The target is an Arf-GAP domain-containing protein from Rhodophyta.

Target sequence: MASAPAQTRSKLGTVYDKSQIEQLQAQYLNELRRMYAATKCADCQTRPANWATLKRAAFVCINCAQALRADASNRVKNCLGTYLWHPDEMEIMRNANSTPTQ

Starting nanobody, numbered sequentially rather than by an antibody scheme: DVQLQASGGGSVQAGGSLRLSCVASQNISLGYFSGWYRQVPGSQRERVALIYKDYLIYAGSVEGRFTISRDNAKNSIYLQMNNLKPEDSAVYYCRAISGGDYWGQGTQVTVSS

Structure prediction before any mutation:
Amino acid sequence: MASAPAQTRSKLGTVYDKSQIEQLQAQYLNELRRMYAATKCADCQTRPANWATLKRAAFVCINCAQALRADASNRVKNCLGTYLWHPDEMEIMRNANSTPTQ
Amino acid sequence: DVQLQASGGGSVQAGGSLRLSCVASQNISLGYFSGWYRQVPGSQRERVALIYKDYLIYAGSVEGRFTISRDNAKNSIYLQMNNLKPEDSAVYYCRAISGGDYWGQGTQVTVSS
Repeated sequence: MASAPAQTRSKLGTVYDKSQIEQLQAQYLNELRRMYAATKCADCQTRPANWATLKRAAFVCINCAQALRADASNRVKNCLGTYLWHPDEMEIMRNANSTPTQ
Repeated sequence: DVQLQASGGGSVQAGGSLRLSCVASQNISLGYFSGWYRQVPGSQRERVALIYKDYLIYAGSVEGRFTISRDNAKNSIYLQMNNLKPEDSAVYYCRAISGGDYWGQGTQVTVSS
């Protein structure tokens, strides 16, 4: 008999089927990399940014991410494959970081 | 003709308050992704306060001073801005993503010291 599908919960609280989310990771990680590839950390403005804080929908460097993780409300995760990224998290980052330049 | 209409800007002294309003035409839902951005001349438009469904996102520089809200009955979002500082001076734009990406015309906020 088939087992119940495993679930995963986003940092925004939404529950998803884990196998469906795992199939999306390569696409999501490439999309995130395109967003941060030319950015500096939102906090220190000196180091490359390959972590995210969902609290601000912003990209930060590893050093500032480690400082932000002291407060779980910052909802910090790297963009490098350690964490599963979920559709709602991607929607926030995509839409918040898609503003046109002047 | 305008799909999003922003209003409520003006001039205030530092420490003052303003409330911005943005009314969307009925064919635009504010319930998915909407919010406020601001821009000073020569800079990129920056995020101020956003609503994603029921999740609120504030820029660090405004957290604790600004409050975003939505009134579905009036098809409107608002930005209550308290304890305003000169660095808050900018043109403020509302935005909504609802099948398309819509922007308001902007409303000027000027905070003098």

All structures and binding outcomes here come from computed predictions of the interface, not from measurements.

What happens when p.Leu50Tyr replaces a CDR2 leucine of the binder that rests against target Ala96?

The predicted effect is strongly negative, and the starting design stays. The variant cannot be placed on the target with confidence, perhaps because tyrosine is too bulky for the space beside Ala96.

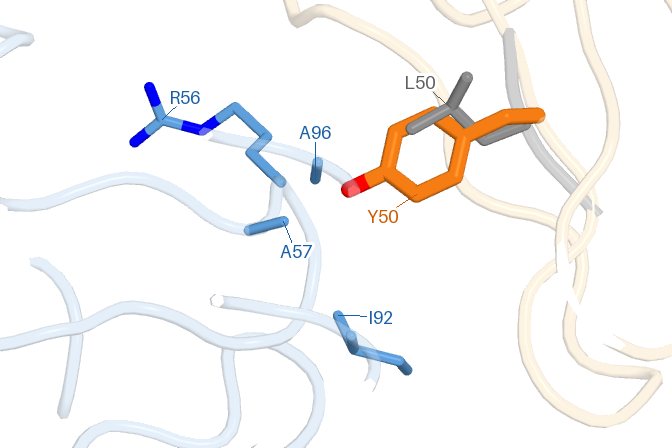
The p.Leu50Tyr variant is overlaid on the earlier pose near target Ile92 and Ala96, with the old side chain gray, the new one orange and target residues blue. In every panel, a dashed line is a polar contact in that particular model; the text follows the consensus of the predictions, so the two can differ.

Binder Tyr52 lies against target Glu91 and Ile92 and hydrogen-bonds to Glu91, Tyr58 grazes target Lys55 and Arg56, and Arg95 hydrogen-bonds to target Ser98 and the Asn95 backbone. How do p.Tyr52Phe, p.Tyr58Phe and p.Arg95Gln fare together?

They rank far lower and are dropped. No reliable pose emerges. Losing the Tyr52 hydroxyl or the reach of Arg95 could be responsible, but this step cannot separate the mutations.

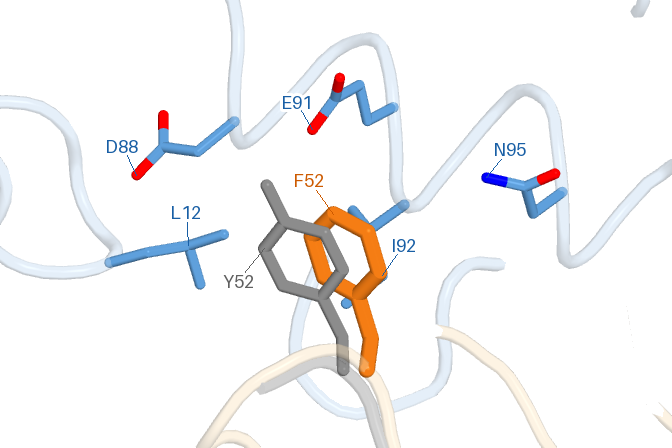
The p.Tyr52Phe mutation is shown with target Glu91 and Ile92.

In CDR1, binder Phe33 sits against target Asn95 and Ala96. What does adding a hydroxyl through p.Phe33Tyr do?

The modelled interface deteriorates sharply, so phenylalanine stays. The variant's placement is uncertain; the hydroxyl may lack room or a polar partner against this helix.

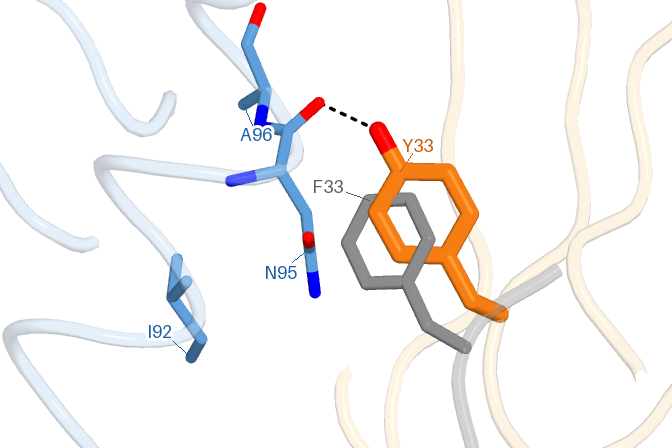
Target Ile92, Asn95 and Ala96 accompany p.Phe33Tyr.

Its neighbour, binder Tyr32, leans on target Glu91. What follows from p.Tyr32Leu?

This variant ranks lower and is set aside. Leu32 makes no lasting target contact, although binder Arg95 gains a hydrogen bond to the backbone of target Ser98. Leucine is probably too short to stand in for the ring.

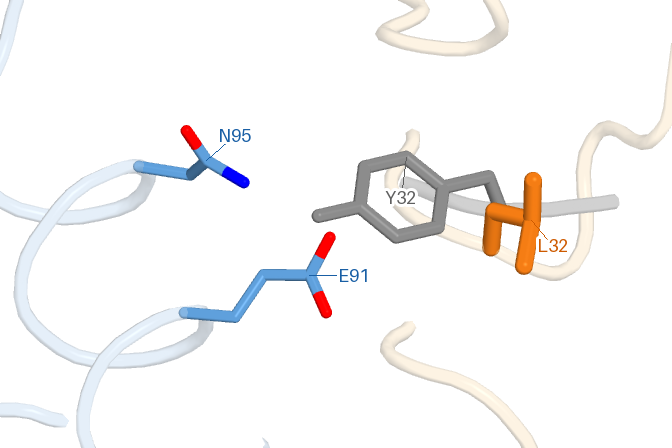
The p.Tyr32Leu mutation appears beside target Glu91 and Asn95.

Binder Tyr55 touches target Leu12, Ile57 nestles against target Arg56, Ala57 and Ile92, and Ile97 in CDR3 meets target Asn95. What is the result of combining p.Tyr55Arg, p.Ile57Thr and p.Ile97Val?

A large negative effect is predicted, and the starting design remains. There is no dependable pose. Putting charged and polar groups at positions 55 and 57 may spoil nonpolar packing, though no mutation is tested alone.

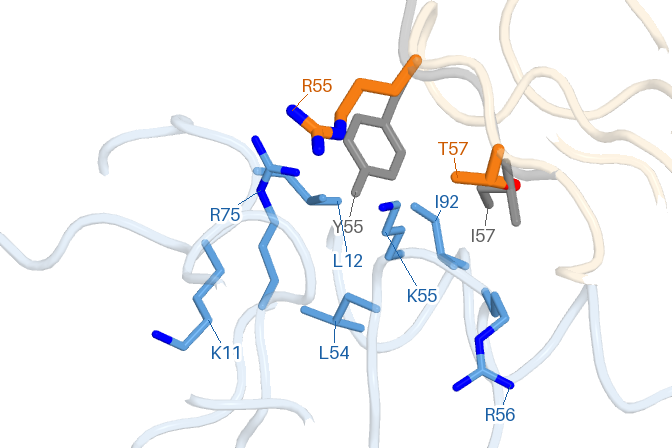
Overlaid on the earlier pose, p.Tyr55Arg and p.Ile57Thr are shown with target Leu12, Arg56 and Ile92.

Binder Tyr58, in CDR2, only brushes target Lys55 and Arg56. How does p.Tyr58Glu compare?

It ranks higher and becomes the best design so far. Glu58 forms a backbone-to-backbone hydrogen bond with target Lys55, while binder Glu63 loses its salt bridge to that lysine. The new bond does not use the side chain, so glutamate may help indirectly, letting the backbone settle beside a positively charged loop.

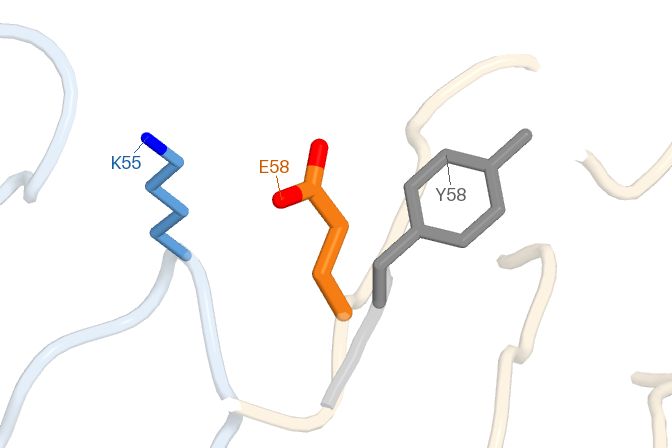
The p.Tyr58Glu mutation is drawn with target Lys55.

With Glu58 in place, what does p.Tyr55Asp do where the binder's ring contacts target Leu12?

The modelled interface deteriorates badly, and the mutation is discarded. No trustworthy pose is found. A short, charged side chain is probably a poor partner for leucine.

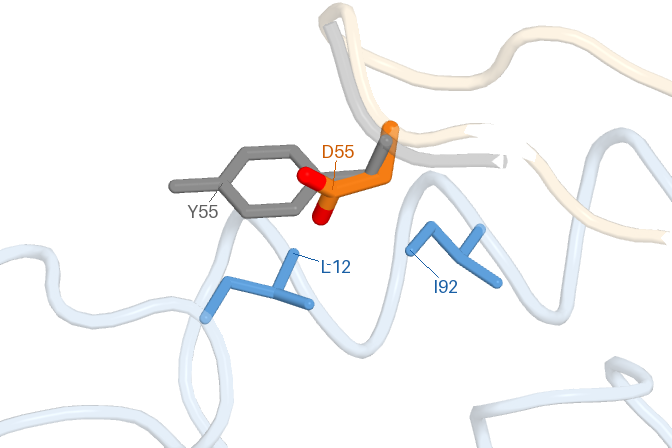
The p.Tyr55Asp variant is overlaid on the earlier pose beside target Leu12 and Ile92.

In the best design so far, binder Tyr52 touches target Leu12, Asp88, Glu91 and Ile92 and hydrogen-bonds to Glu91. What comes of enlarging the ring with p.Tyr52Trp?

The variant ranks much lower, so tyrosine is kept. Trp52 touches the same residues but lacks the hydrogen bond, suggesting that aromatic bulk cannot replace a well-placed hydroxyl.

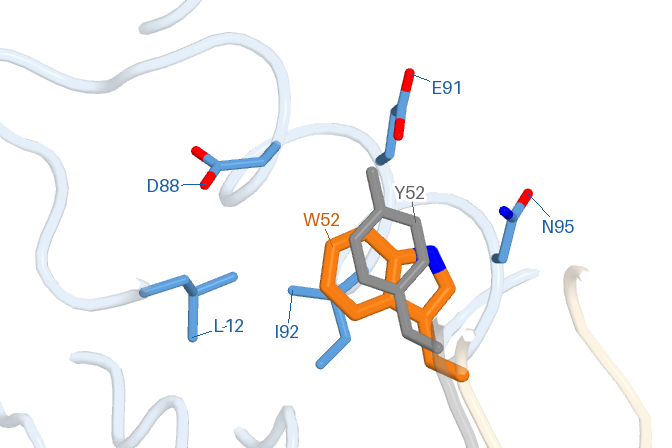
Target Leu12, Asp88, Glu91 and Ile92 surround p.Tyr52Trp.

Binder Tyr55 still rests on target Leu12. What happens when p.Tyr55Phe removes its hydroxyl?

The predicted effect is positive, and Phe55 joins Glu58 in the best design so far. The ring keeps Leu12 and also reaches target Leu54, Lys55, Arg75 and Ile92. Without the hydroxyl, it can probably sink further among these nonpolar side chains and the hydrocarbon stems of lysine and arginine.

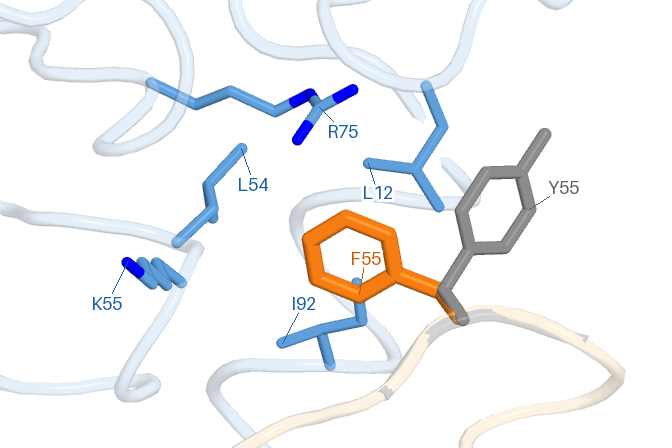
The p.Tyr55Phe mutation is shown among target Leu12, Leu54, Lys55, Arg75 and Ile92.

From CDR3, binder Arg95 hydrogen-bonds to target Ser98 and the backbone of target Asn95. How does p.Arg95Asn fare?

The modelled interface deteriorates greatly, and arginine stays. The new asparagine has no persistent target contact. Binder Tyr32 also loses its contact with target Glu91 and a hydrogen bond to target Asn95, while binder Phe33 shifts from target Ala96 toward Glu91 and Ile92. Arginine's long reach may therefore help hold CDR1 in position too.

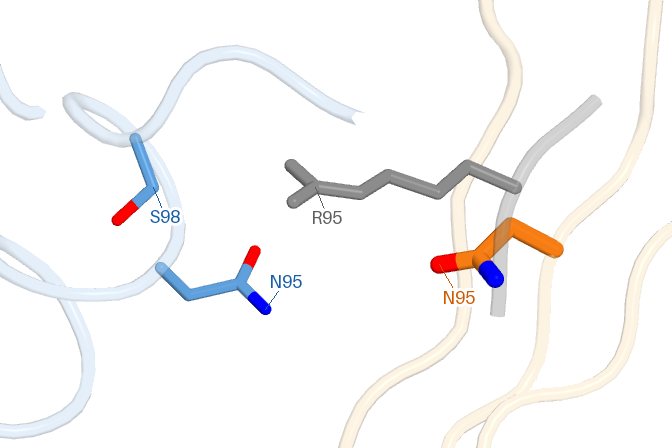
The binder's p.Arg95Asn mutation appears with target Asn95 and Ser98.

Binder Tyr32 hydrogen-bonds to target Glu91 and Asn95, Phe33 covers target Asn95 and Ala96, and Phe55 occupies the patch around target Leu12. What do p.Tyr32Trp, p.Phe33Ser and p.Phe55Leu do together?

Their predicted effect is heavily negative, and none is retained. The model cannot settle on a pose. Losing the phenylalanine rings and the tyrosine hydroxyl plausibly removes both packing and hydrogen bonding, but each mutation's share is unknown.

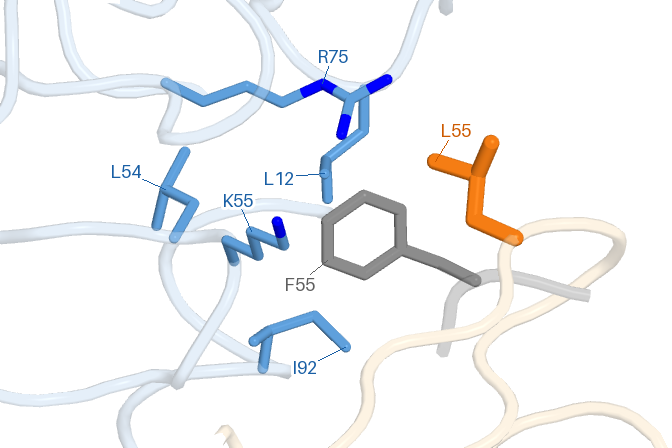
The p.Phe55Leu mutation is drawn with target Leu12, Leu54, Arg75 and Ile92.

Binder Lys53 makes no steady contact, Leu56 skims target Lys55, and Ile97 lies against target Asn95. Where does the combination of p.Lys53Tyr, p.Leu56Pro and p.Ile97Val rank?

It ranks higher, and all three mutations enter the best design so far. Tyr53 stays clear of the target, Pro56 skims Lys55, and Val97 only grazes Asn95. Elsewhere, the binder's framework Arg47 gains a hydrogen bond to the backbone of target Ala96. The mutated residues' own contacts do not explain the gain. Proline might stiffen CDR2, but no single mutation can be credited.

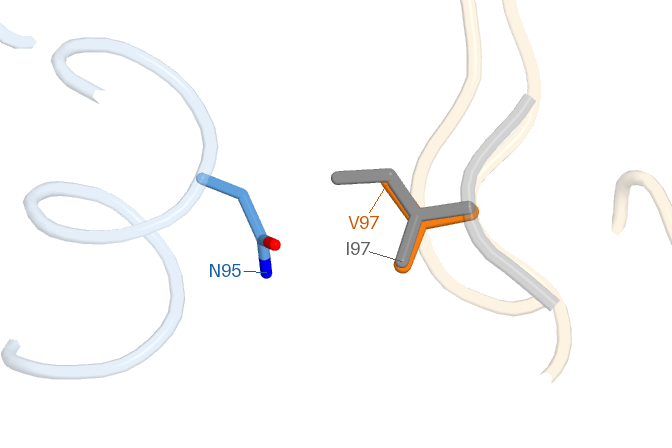
The p.Ile97Val mutation is shown beside target Asn95.

Binder Phe55 now contacts target Leu12, Leu54, Arg75 and Ile92, Ile57 contacts target Arg56, Ala57 and Ile92, and Ala59 has no stable partner. What results from p.Phe55Leu, p.Ile57Val and p.Ala59Thr?

The modelled interface deteriorates severely, leaving the best design so far unchanged. No convincing pose forms. Leucine and valine remain hydrophobic but may underfill the space around target Ile92; a contribution from threonine cannot be excluded.

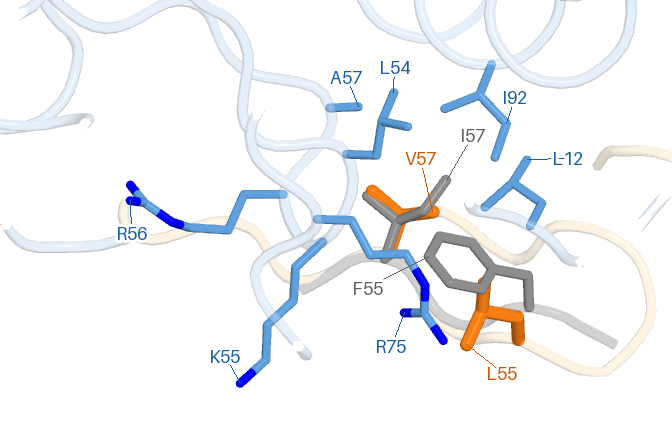
Target Leu12, Ala57 and Ile92 are drawn with p.Ile57Val and p.Phe55Leu.

Binder Asp54 has no regular target contact, while Phe55 and Ile57 both meet target Ile92. How do p.Asp54Gly, p.Phe55Lys and p.Ile57Val fare?

This set ranks far lower and is not kept. Its pose is unresolved. Lysine would bring positive charge near target Arg75, glycine could loosen the loop, and valine offers less packing surface, so several causes are possible.

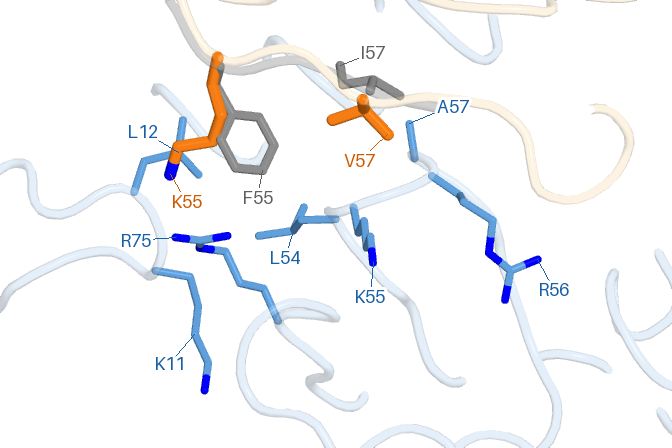
Overlaid on the earlier pose, p.Phe55Lys and p.Ile57Val appear with target Leu12, Ala57 and Arg75.

Binder Phe33 rests on target Asn95 and Ala96, Tyr52 hydrogen-bonds to target Glu91, and Ile57 lies against target Arg56, Ala57 and Ile92. What is the effect of p.Phe33Met, p.Tyr52Trp and p.Ile57Lys?

The predicted effect is strongly negative, and all three are dropped. No credible pose is obtained. Trp52 ranked much lower by itself earlier and might be enough to explain this, though lysine beside target Arg56 could add repulsion.

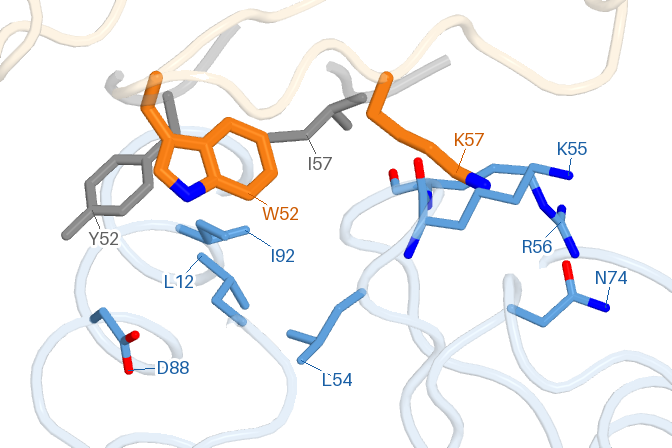
Overlaid on the earlier pose, p.Tyr52Trp and p.Ile57Lys are shown with target Arg56, Asp88 and Ile92.

What happens when p.Tyr52His puts a smaller polar ring where the binder touches target Leu12, Asp88, Glu91 and Ile92 and hydrogen-bonds to Glu91?

The variant ranks far lower, and tyrosine remains. His52 still touches Glu91 and Ile92 but loses Leu12, Asp88 and the hydrogen bond, while binder Glu58 gains contact with target Lys55. As with tryptophan, the likely problem is that the ring cannot place a donor where the hydroxyl sat.

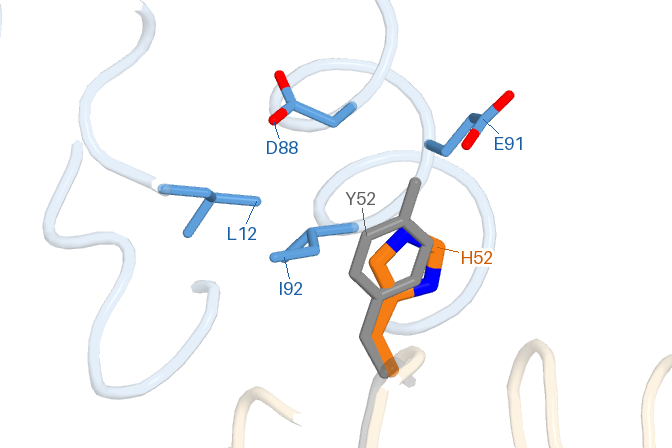
The p.Tyr52His mutation is shown with target Leu12, Asp88, Glu91 and Ile92.

The best design overall carries p.Lys53Tyr, p.Tyr55Phe, p.Leu56Pro, p.Tyr58Glu and p.Ile97Val. It ranks far higher than the start, and its interface is predicted with confidence.

Its sequence is: DVQLQASGGGSVQAGGSLRLSCVASQNISLGYFSGWYRQVPGSQRERVALIYYDFPIEAGSVEGRFTISRDNAKNSIYLQMNNLKPEDSAVYYCRAVSGGDYWGQGTQVTVSS

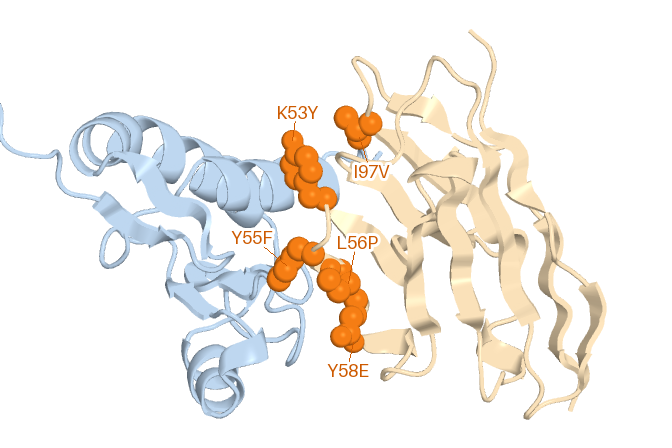
The whole final complex shows the target in pale blue, the binder in pale orange and the side chains that differ from the start as orange spheres.

The predictions favor a binder that covers the target's helical surface from Asp88 to Asn97 and the adjoining patch around Leu12 and Leu54. In the binder's CDR2, they favor tyrosine at 52 to hydrogen-bond with target Glu91, phenylalanine at 55 to fill the nonpolar patch, and glutamate at 58 beside target Lys55. Binder Ile57 also contacts target Ile92, though it was only changed alongside other residues.

Along the helix, the favored binder residues are Tyr32 against target Glu91 and Asn95, Phe33 and Leu50 against target Ala96, and a long Arg95 reaching target Ser98 and the Asn95 backbone. Binder Arg47, never mutated, hydrogen-bonds to target Asn97 and the backbone of target Arg56, Ala57 and Ala96.

The predictions argue against tyrosine at binder positions 33 or 50, shorter side chains such as leucine at 32 or asparagine at 95, tryptophan or histidine at 52, and aspartate, or probably any charge, at 55. They favor keeping these close contacts intact, with more freedom at lightly engaged positions such as 53, 56, 58 and 97.